Target, a DUF4286 domain-containing protein from Flavobacteriales: MIYYNVTINIDQTVEQTWLSWMQNKHIAEVLATGLFQQARMVKIKTDQADGSTSYAVQYTADSMDDLDQYYREHAPRLREEGLQLFGDKMLAFRTELEHISDHYPQK

Starting design, an 82-residue minibinder: DSDELVREIELILKPELGDRAYVEVARREGRIVDIELIVYVDDSDDEWEIYQQILRVLIANRDLFRSYGVSSIFIRLIPRRR

Co-folded model of the target and the binder:
């Protein structure tokens, strides 16, 4: 199981429009490819002196093969949507995480 | 110029990473659109901490990337084999 982690630093002038677009359209389009089980979106809680804010979206793929298929068949189109709407006010940082284990409190 | 961007990225990362970072630039129709940052790590490294340090440096220098029209950076941590 692979997590495709996208951290986005977003300019404050477009933040609310970008949040609405992410939550109401873009994440659903990524999930509609059928290559991810789920997405989790979080706000990164830091004190930003420049007023910018960072968010992360973590997409869960079953395998690296599914993620590679996403890169080949879907990512250029879906990334271009954000670029056309937000231009250089949105900067994305991408990394791949392999699931190792989940741990829970014992009773 | 892609050589200048690569040099600038290496310069901002050098305090944290030294010479362990390699930068590749992807172009579409002469425009820089993607950066791949490849960082070699070994078994003694805390990869999560290195990733978080890289992210802090890149965000602090986001105006550099905006000036070149870069919208996306892939960060890959690759183990060095002994």
């Amino acid at each position: 199981m692979i997590y495709y982690n996208v951290t986005i630093n977003i300019d404050q002038t477009v933040e609310q429009t970008w949040l609405s677009w992410m939550q109401n359209k873009h994440i659903a389009e990524v999930l509609a490819t059928g290559l991810f089980q789920q997405a989790r979106m979080v706000k990164i809680k830091t004190d930003q002196a420049d007023g910018s804010t960072s968010y992360a979206v973590q997409y869960t793929a079953d395998s690296m093969d599914d993620l590679d298929q996403y890169y080949r068949e879907h990512a250029p189109r879906l990334r271009e949507e954000g670029l056309q709407l937000f231009g250089d006010k949105m900067l994305a940082f991408r990394t791949e995480l392999e699931h190792i284990s989940d741990h829970y409190p014992q009773k | 110029d892609s050589d200048e961007l690569v040099r600038e990225i290496e310069l901002i990362l050098k305090p944290e990473l030294g010479d362990r970072a390699y930068v590749e630039v992807a172009r579409r129709e002469g425009r820089i659109v993607d950066i791949e940052l490849i960082v070699y790590v070994d078994d003694s490294d805390d990869e999560w901490e290195i990733y978080q340090q890289i992210l802090r440096v890149l965000i602090a220098n986001r105006d550099l990337f905006r000036s070149y029209g870069v919208s996306s950076i892939f960060i890959r941590l690759i183990p060095r084999r002994r």

The site centres on the target strand running from M90 to L97. The binder's third strand pairs with it through backbone hydrogen bonds, while its second helix covers target L91, F93 and T95. Nearby lie the target's loop residues D50 and D88 and its helical residues Y71 and R79. All structures here are computed, and the binding outcomes are estimated from those models rather than measured.

What do L58->E + R66->H in the binder's second helix, with F74->Y in its third strand, do to the starting design?

Prediction: Binding is greatly reduced. No reliable pose emerges, so the new contacts are unknown. Originally, binder L58 lay against target F93, R66 hydrogen-bonded to the backbone of target D88, and F74 rested on target Y71 and R94. A charge beside the F93 ring may be costly, but the changes cannot be separated. The starting design is kept.

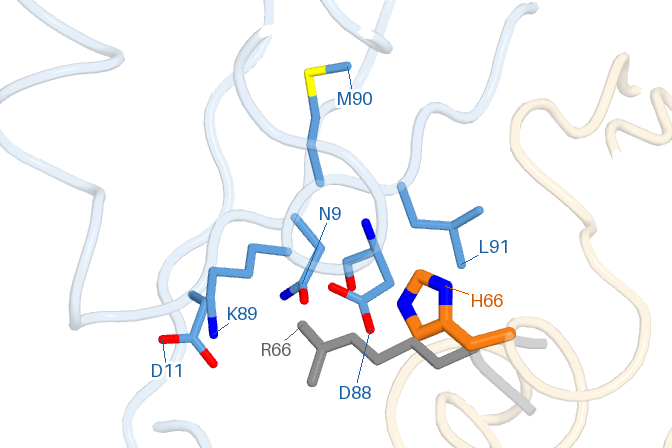
Binder R66->H near target D88, K89, M90 and L91, with the old side chain gray, the new one orange and the target's residues blue. Throughout, dashed lines are the polar contacts of just the one model drawn; the text counts only contacts that most of the models share.

How does the starting design respond to S71->Y + I75->L, in a loop and the third strand that follows it?

Prediction: Binding is reduced, and the variant is dropped. The new tyrosine keeps the backbone bond to target A92 and reaches target L83 and G87. Leucine at 75 touches target T95 but loses isoleucine's backbone bond to it and its packing on target F93. Binder R27 also comes near the like-charged target R79. These costs may outweigh the added surface.

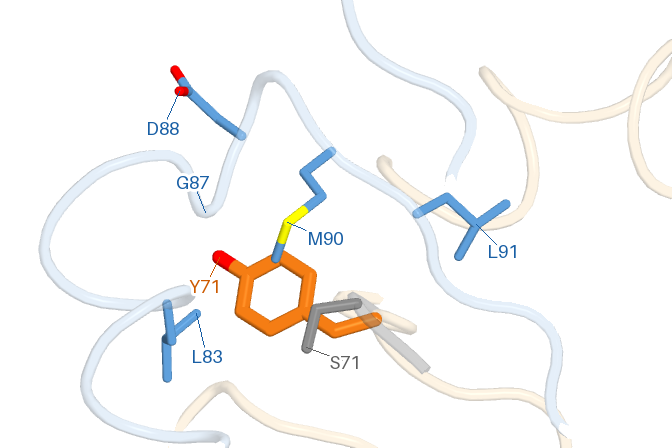
Binder S71->Y with target L83, G87, D88, M90 and L91.

What follows from E8->R in the first helix + R62->K in the second?

Prediction: Binding is improved, making this the best design so far. Binder position 8 has no lasting target contact in either form. At 62, lysine retains the salt bridge to target D50 and trades arginine's packing there for hydrogen bonds to target N9 and S52. Its compact charged tip plausibly suits this polar patch, though an indirect effect from position 8 remains possible.

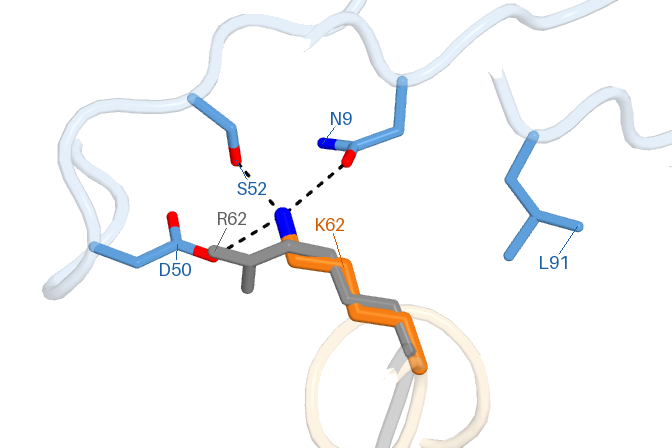
Binder R62->K with target N9, D50, S52 and L91.

With R8 and K62 in place, what is the effect of I59->S in the second helix + I73->P in the third strand?

Prediction: The variant shows greatly reduced binding and is discarded. The model cannot place it with confidence. Both isoleucines packed against target F93, and binder I73 also made backbone bonds to target A92 and R94. Serine offers little nonpolar surface, and proline lacks the amide hydrogen used in strand pairing, so either could undermine the interface.

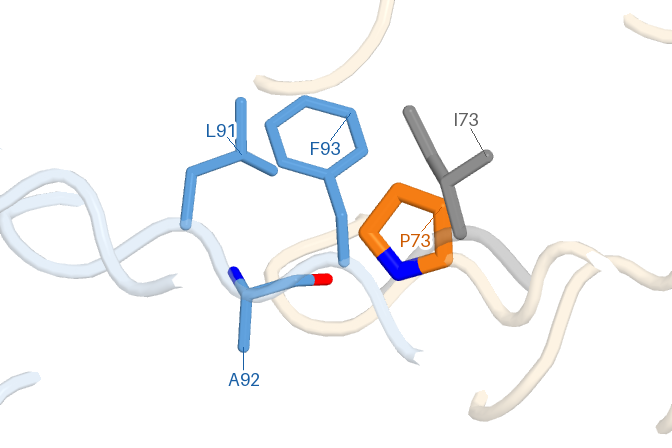
Binder I73->P with target L91, A92 and F93.

Where does L58->E in the second helix, with S72->D + I75->T in the third strand, leave the design?

Prediction: Binding is reduced, so none of these is kept. Aspartate at 72 turns serine's hydrogen bonds to target R79 and R94 into salt bridges. However, binder E58 now sets a charged side chain against target F93, and T75 keeps its backbone bonds but leaves that ring. Binder K62 also loses its hydrogen bond to target N9. Charge pairing apparently cannot make up for these losses.

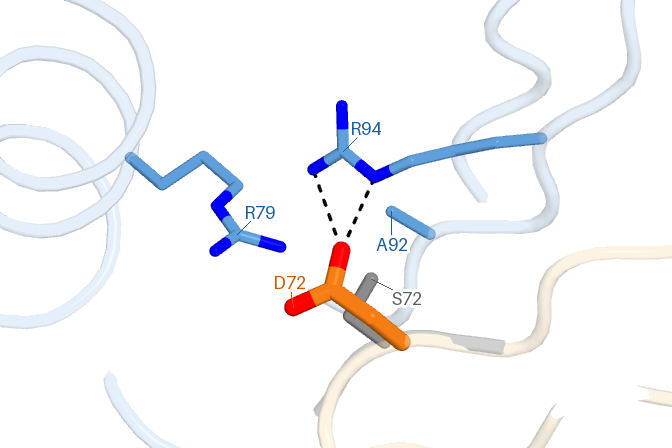
Binder S72->D with target R79, A92 and R94.

What happens with R28->K + I75->F, in the first and third strands?

Prediction: Reduced binding rules this variant out. Binder K28 forms a salt bridge with target E80, which arginine only grazed. Phenylalanine at 75 lies on target R94 and T95, giving up the F93 packing and the backbone bond to T95. Leucine lost the same contacts, suggesting that isoleucine's shape fits this strand position better.

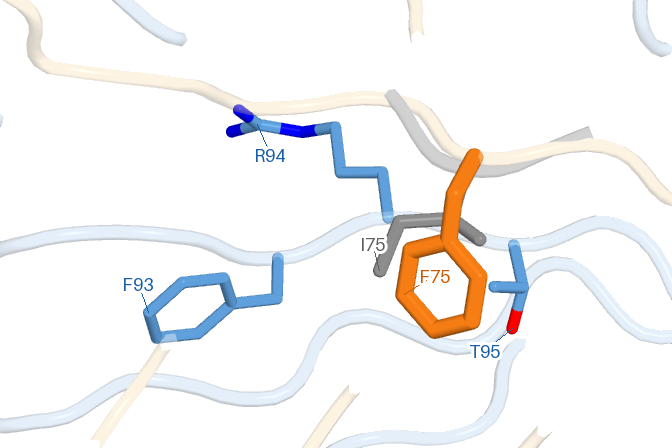
Binder I75->F with target F93, R94 and T95.

How does the design fare with R66->F in the second helix + F74->M in the third strand?

Prediction: Binding is improved, and both changes join the best design so far. Binder F66 exchanges a hydrogen bond to the target's D88 backbone for packing across D88, M90 and L91. Binder M74 rests on target Y71 and R94, as phenylalanine did. Elsewhere, binder D34 gains a salt bridge to target R94 and I59 reaches target N9, while S72 lets go of target R79. Broader nonpolar coverage is a plausible reason, but neither change is tested alone.

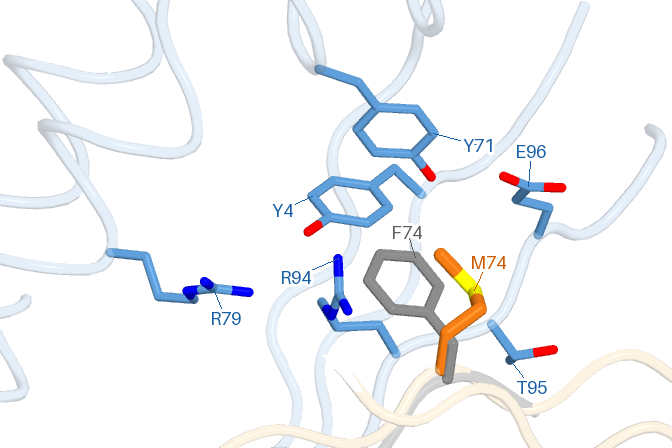
Binder F74->M with target Y71, R79, R94 and E96.

On this new background, what comes of W48->L + Y51->F in the second helix and I73->V in the third strand?

Prediction: Binding is reduced, and the variant is set aside. The changed residues explain little: binder 48 still has no steady contact, 51 still touches target T95, and 73 keeps its backbone bonds and F93 packing. The losses lie elsewhere, between binder D34 and target R94, binder L55 and target T7, and binder I75 and target T95. Smaller side chains may have subtly shifted the fit.

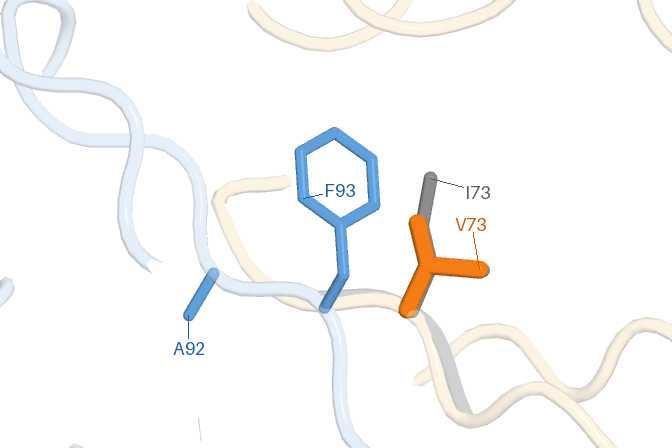
Binder I73->V with target A92 and F93.

What is the result of F65->L in the second helix + I75->Y in the third strand?

Prediction: Here binding is reduced, and neither change stays. Leucine at 65 still meets target L91. Tyrosine at 75 repeats the earlier pattern, touching target T95 while losing the backbone bond to it and the packing on F93. Binder Y51 swaps target T95 for a hydrogen bond to target T7, and binder D34 loses its salt bridge. A large ring at 75 probably disturbs the strand pairing.

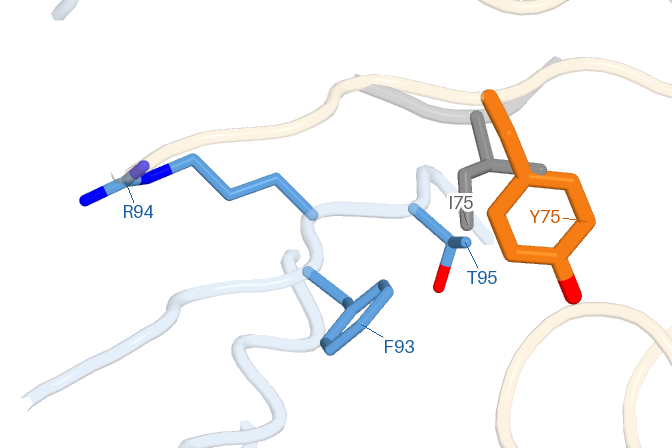
Binder I75->Y with target F93, R94 and T95.

What if the second helix takes F65->N and the third strand M74->D?

Prediction: Binding is greatly reduced, so the earlier residues remain. Asparagine hardly reaches target L91, which binder F65 covered. Aspartate at 74 forms salt bridges with target R79 and R94 but abandons target Y71, and binder D34 loses its own bridge to R94. The new charge seems to compete for an existing partner while nonpolar contact is lost.

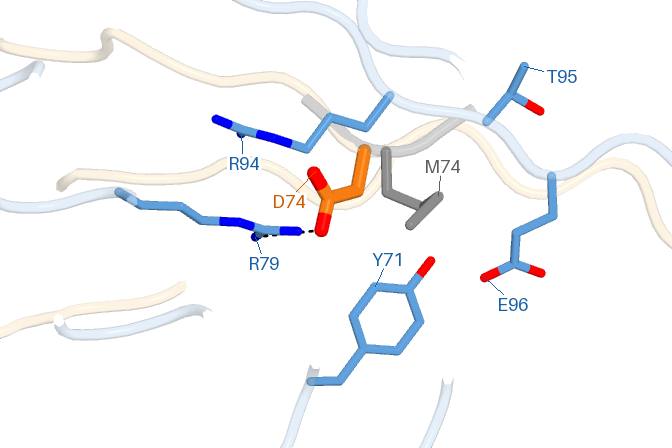
Binder M74->D with target Y71, R79 and R94.

How do F66->Y + I73->Y, in the second helix and third strand, compare with the best design so far?

Prediction: They give greatly reduced binding and are not adopted. The contacts do not explain this. Binder Y66 keeps phenylalanine's partners, adds target K89 and hydrogen-bonds to the backbone of target M90. Binder Y73 keeps its backbone bonds and F93 packing and adds target L91. Crowding or a buried hydroxyl could be responsible; extra contacts need not mean a better fit.

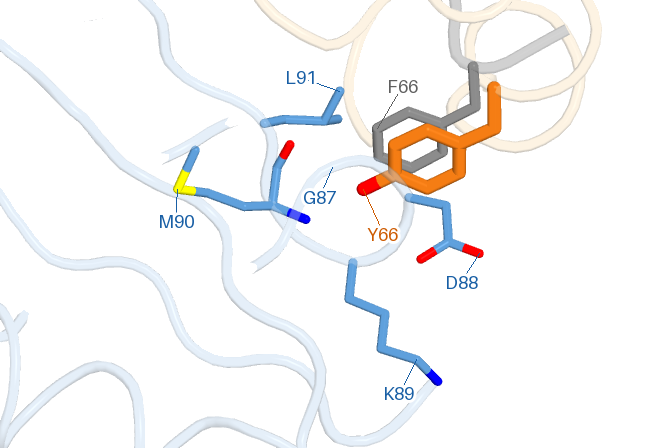
Binder F66->Y with target D88, K89, M90 and L91.

What do L55->V + F66->R, both in the second helix, bring?

Prediction: Binding is essentially unchanged, and the best design so far stands. Arginine at 66 regains the hydrogen bond to the target's D88 backbone but leaves M90 and L91. The shorter valine at 55 stays on target F93 and releases T7. Meanwhile, binder W48 settles on target N5 and L97, and binder Y51 hydrogen-bonds to N5. Gains at one end of the helix may offset losses at the other.

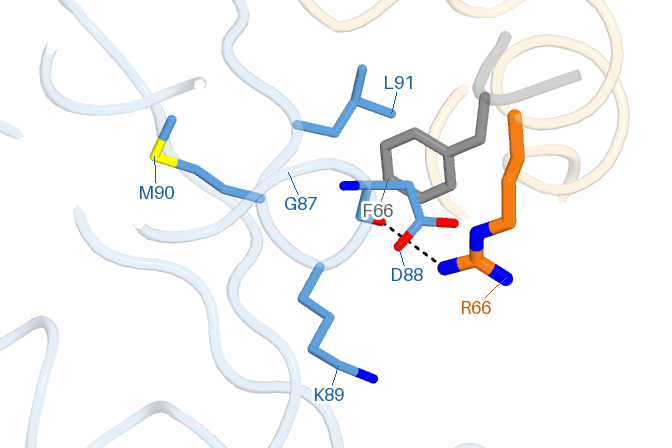
Binder F66->R with target D88, K89, M90 and L91.

How does the same helix respond to Y51->F + F66->L?

Prediction: Binding is reduced, and the pair is left behind. Binder 51 continues to touch target T95, while leucine at 66 reaches only target D88, no longer M90 or L91. Binder M74 gains contact with target E96, but binder D34 loses target R94 and I75 leaves target F93. Lost packing without a comparable gain may explain the outcome.

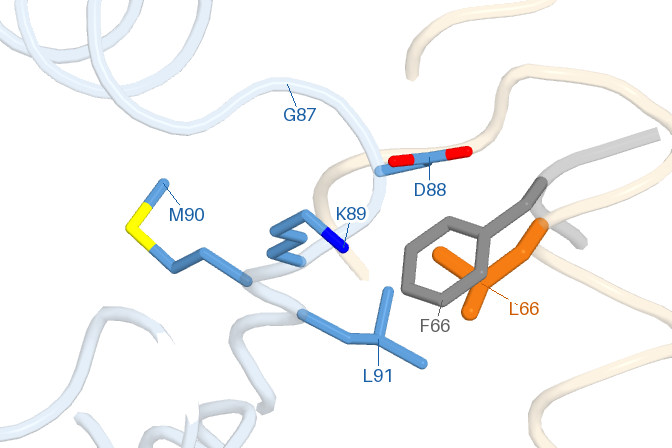
Binder F66->L with target D88, M90 and L91.

What is the effect of D34->T + S72->T, in the second and third strands?

Prediction: The outcome is reduced binding, so D34 and S72 stay. Threonine at 72 preserves serine's hydrogen bond to target R94. At 34, a neutral side chain cannot maintain the salt bridge to R94 and only brushes target R79. That lost charge pair is the most visible cause, although the extra methyl at 72 could contribute.

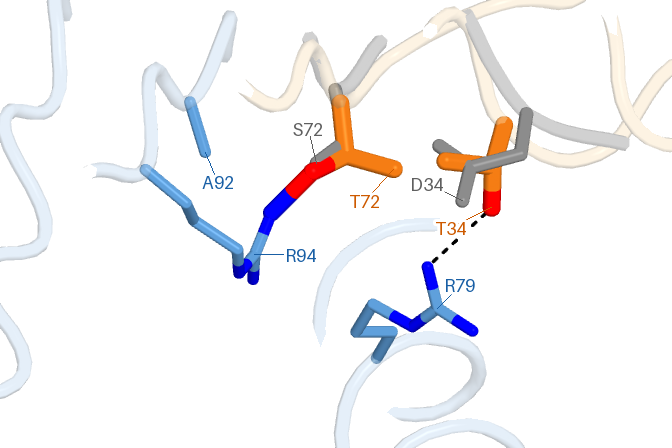
Binder S72->T + D34->T with target R79, A92 and R94.

What happens when F66->K in the second helix accompanies I73->F in the third strand?

Prediction: Binding is about the same, and the variant is not carried forward. Binder F73 keeps isoleucine's backbone bonds and its contact with target F93. Lysine at 66 touches only target D88, binder F65 leaves target L91, binder D34 loses its bridge, and binder R28 nears the like-charged target R79. The contacts do not explain why these losses are tolerated, but an aromatic ring can evidently fit at 73.

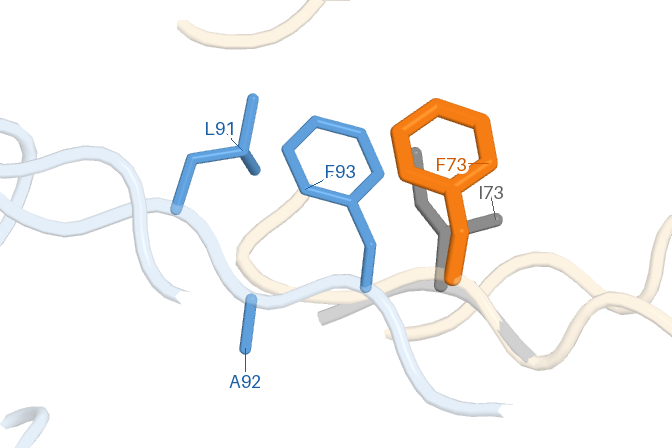
Binder I73->F with target L91, A92 and F93.

Where do F65->R in the second helix + S72->G in the third strand lead?

Prediction: Binding is greatly reduced, and both are dropped. Arginine still lies against target L91 but brings a charge to that nonpolar spot. Glycine loses serine's hydrogen bond to target R94 and may loosen the strand. Binder F66 leaves target M90 and binder D34 loses its bridge. New contacts from binder W48, Y51 and K62 apparently do not compensate.

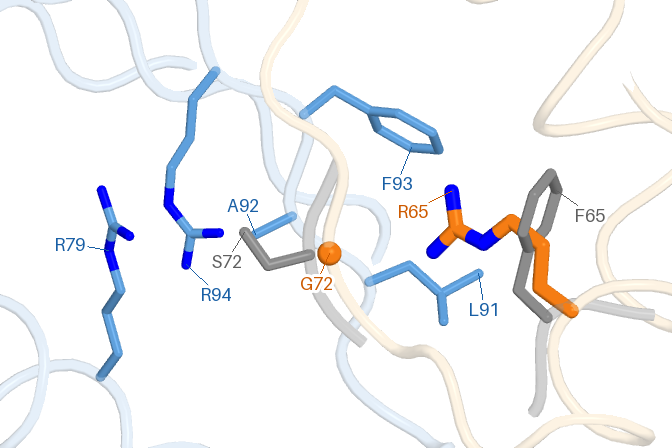
Binder S72->G + F65->R with target R79, L91, A92, F93 and R94.

How does the design fare with Y51->F + L55->V in the second helix and L77->F in the third strand?

Prediction: Binding is improved, giving a new best design so far. Binder F51 extends from target T95 onto T7 and F93, while V55 keeps F93 and vacates T7. Binder W48 packs against target N5 and L97, as in the earlier V55 variant. Binder 77, previously without steady contact, just grazes target T95. Earlier F51 variants retained L55 and showed no such spread, so valine may make room for the ring, though F77 could also help.

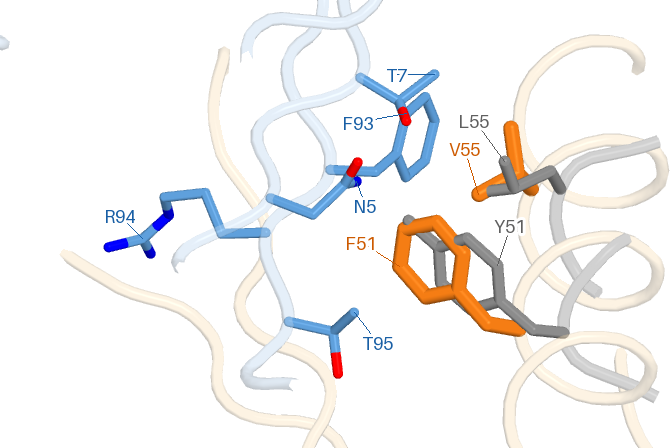
Binder Y51->F + L55->V with target N5, T7, F93 and T95.

Building on that design, what do I73->V + I75->V do in the third strand?

Prediction: Binding is effectively unchanged, and the isoleucines stay. Both valines preserve the backbone bonds, and binder V73 still touches target F93. Binder V75 loses that contact at no evident cost. Unlike leucine, phenylalanine and tyrosine, it keeps the backbone bond to target T95, suggesting that strand geometry matters more at 75 than reaching F93.

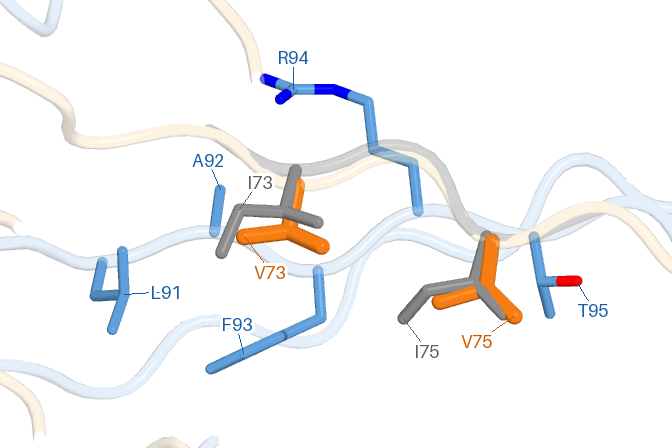
Binder I73->V + I75->V with target A92, F93, R94 and T95.

The best design overall carries E8->R + Y51->F + L55->V + R62->K + R66->F + F74->M + L77->F. Its modelled interface is confident, and its predicted binding is greatly improved over the start.

Final design: DSDELVRRIELILKPELGDRAYVEVARREGRIVDIELIVYVDDSDDEWEIFQQIVRVLIANKDLFFSYGVSSIMIRFIPRRR

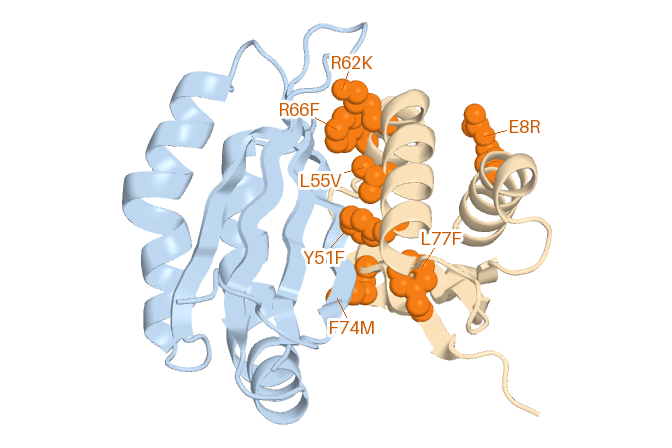
The final complex, with the target pale blue, the binder pale orange and side chains that differ from the start as orange spheres.

The predictions favor a binder that pairs a strand with target A92, R94 and T95 and surrounds target F93 with nonpolar side chains. Binder 73 and 75 suit isoleucine or valine, whose branching near the backbone favors a strand, and 73 can also accept phenylalanine. Along the helix, the favored set is F51, V55, L58 and I59 around target F93, with W48 on target N5 and L97. Binder F65 and F66 cover target L91, although arginine or lysine at 66 is tolerated alongside certain other changes. Binder M74 supplies nonpolar contact with target Y71 and R94.

Polar residues are favored around this core: binder K62 for target N9, D50 and S52, binder D34 and S72 for target R94, and binder R76 for target E96. Since changes always came in groups, the cautions are inferences. The predictions argue against charged or small polar side chains at binder 58, 59, 65 and 74, glycine at 72, proline or tyrosine at 73, and leucine or aromatic rings at 75. They also discourage giving up nonpolar packing to gain a salt bridge.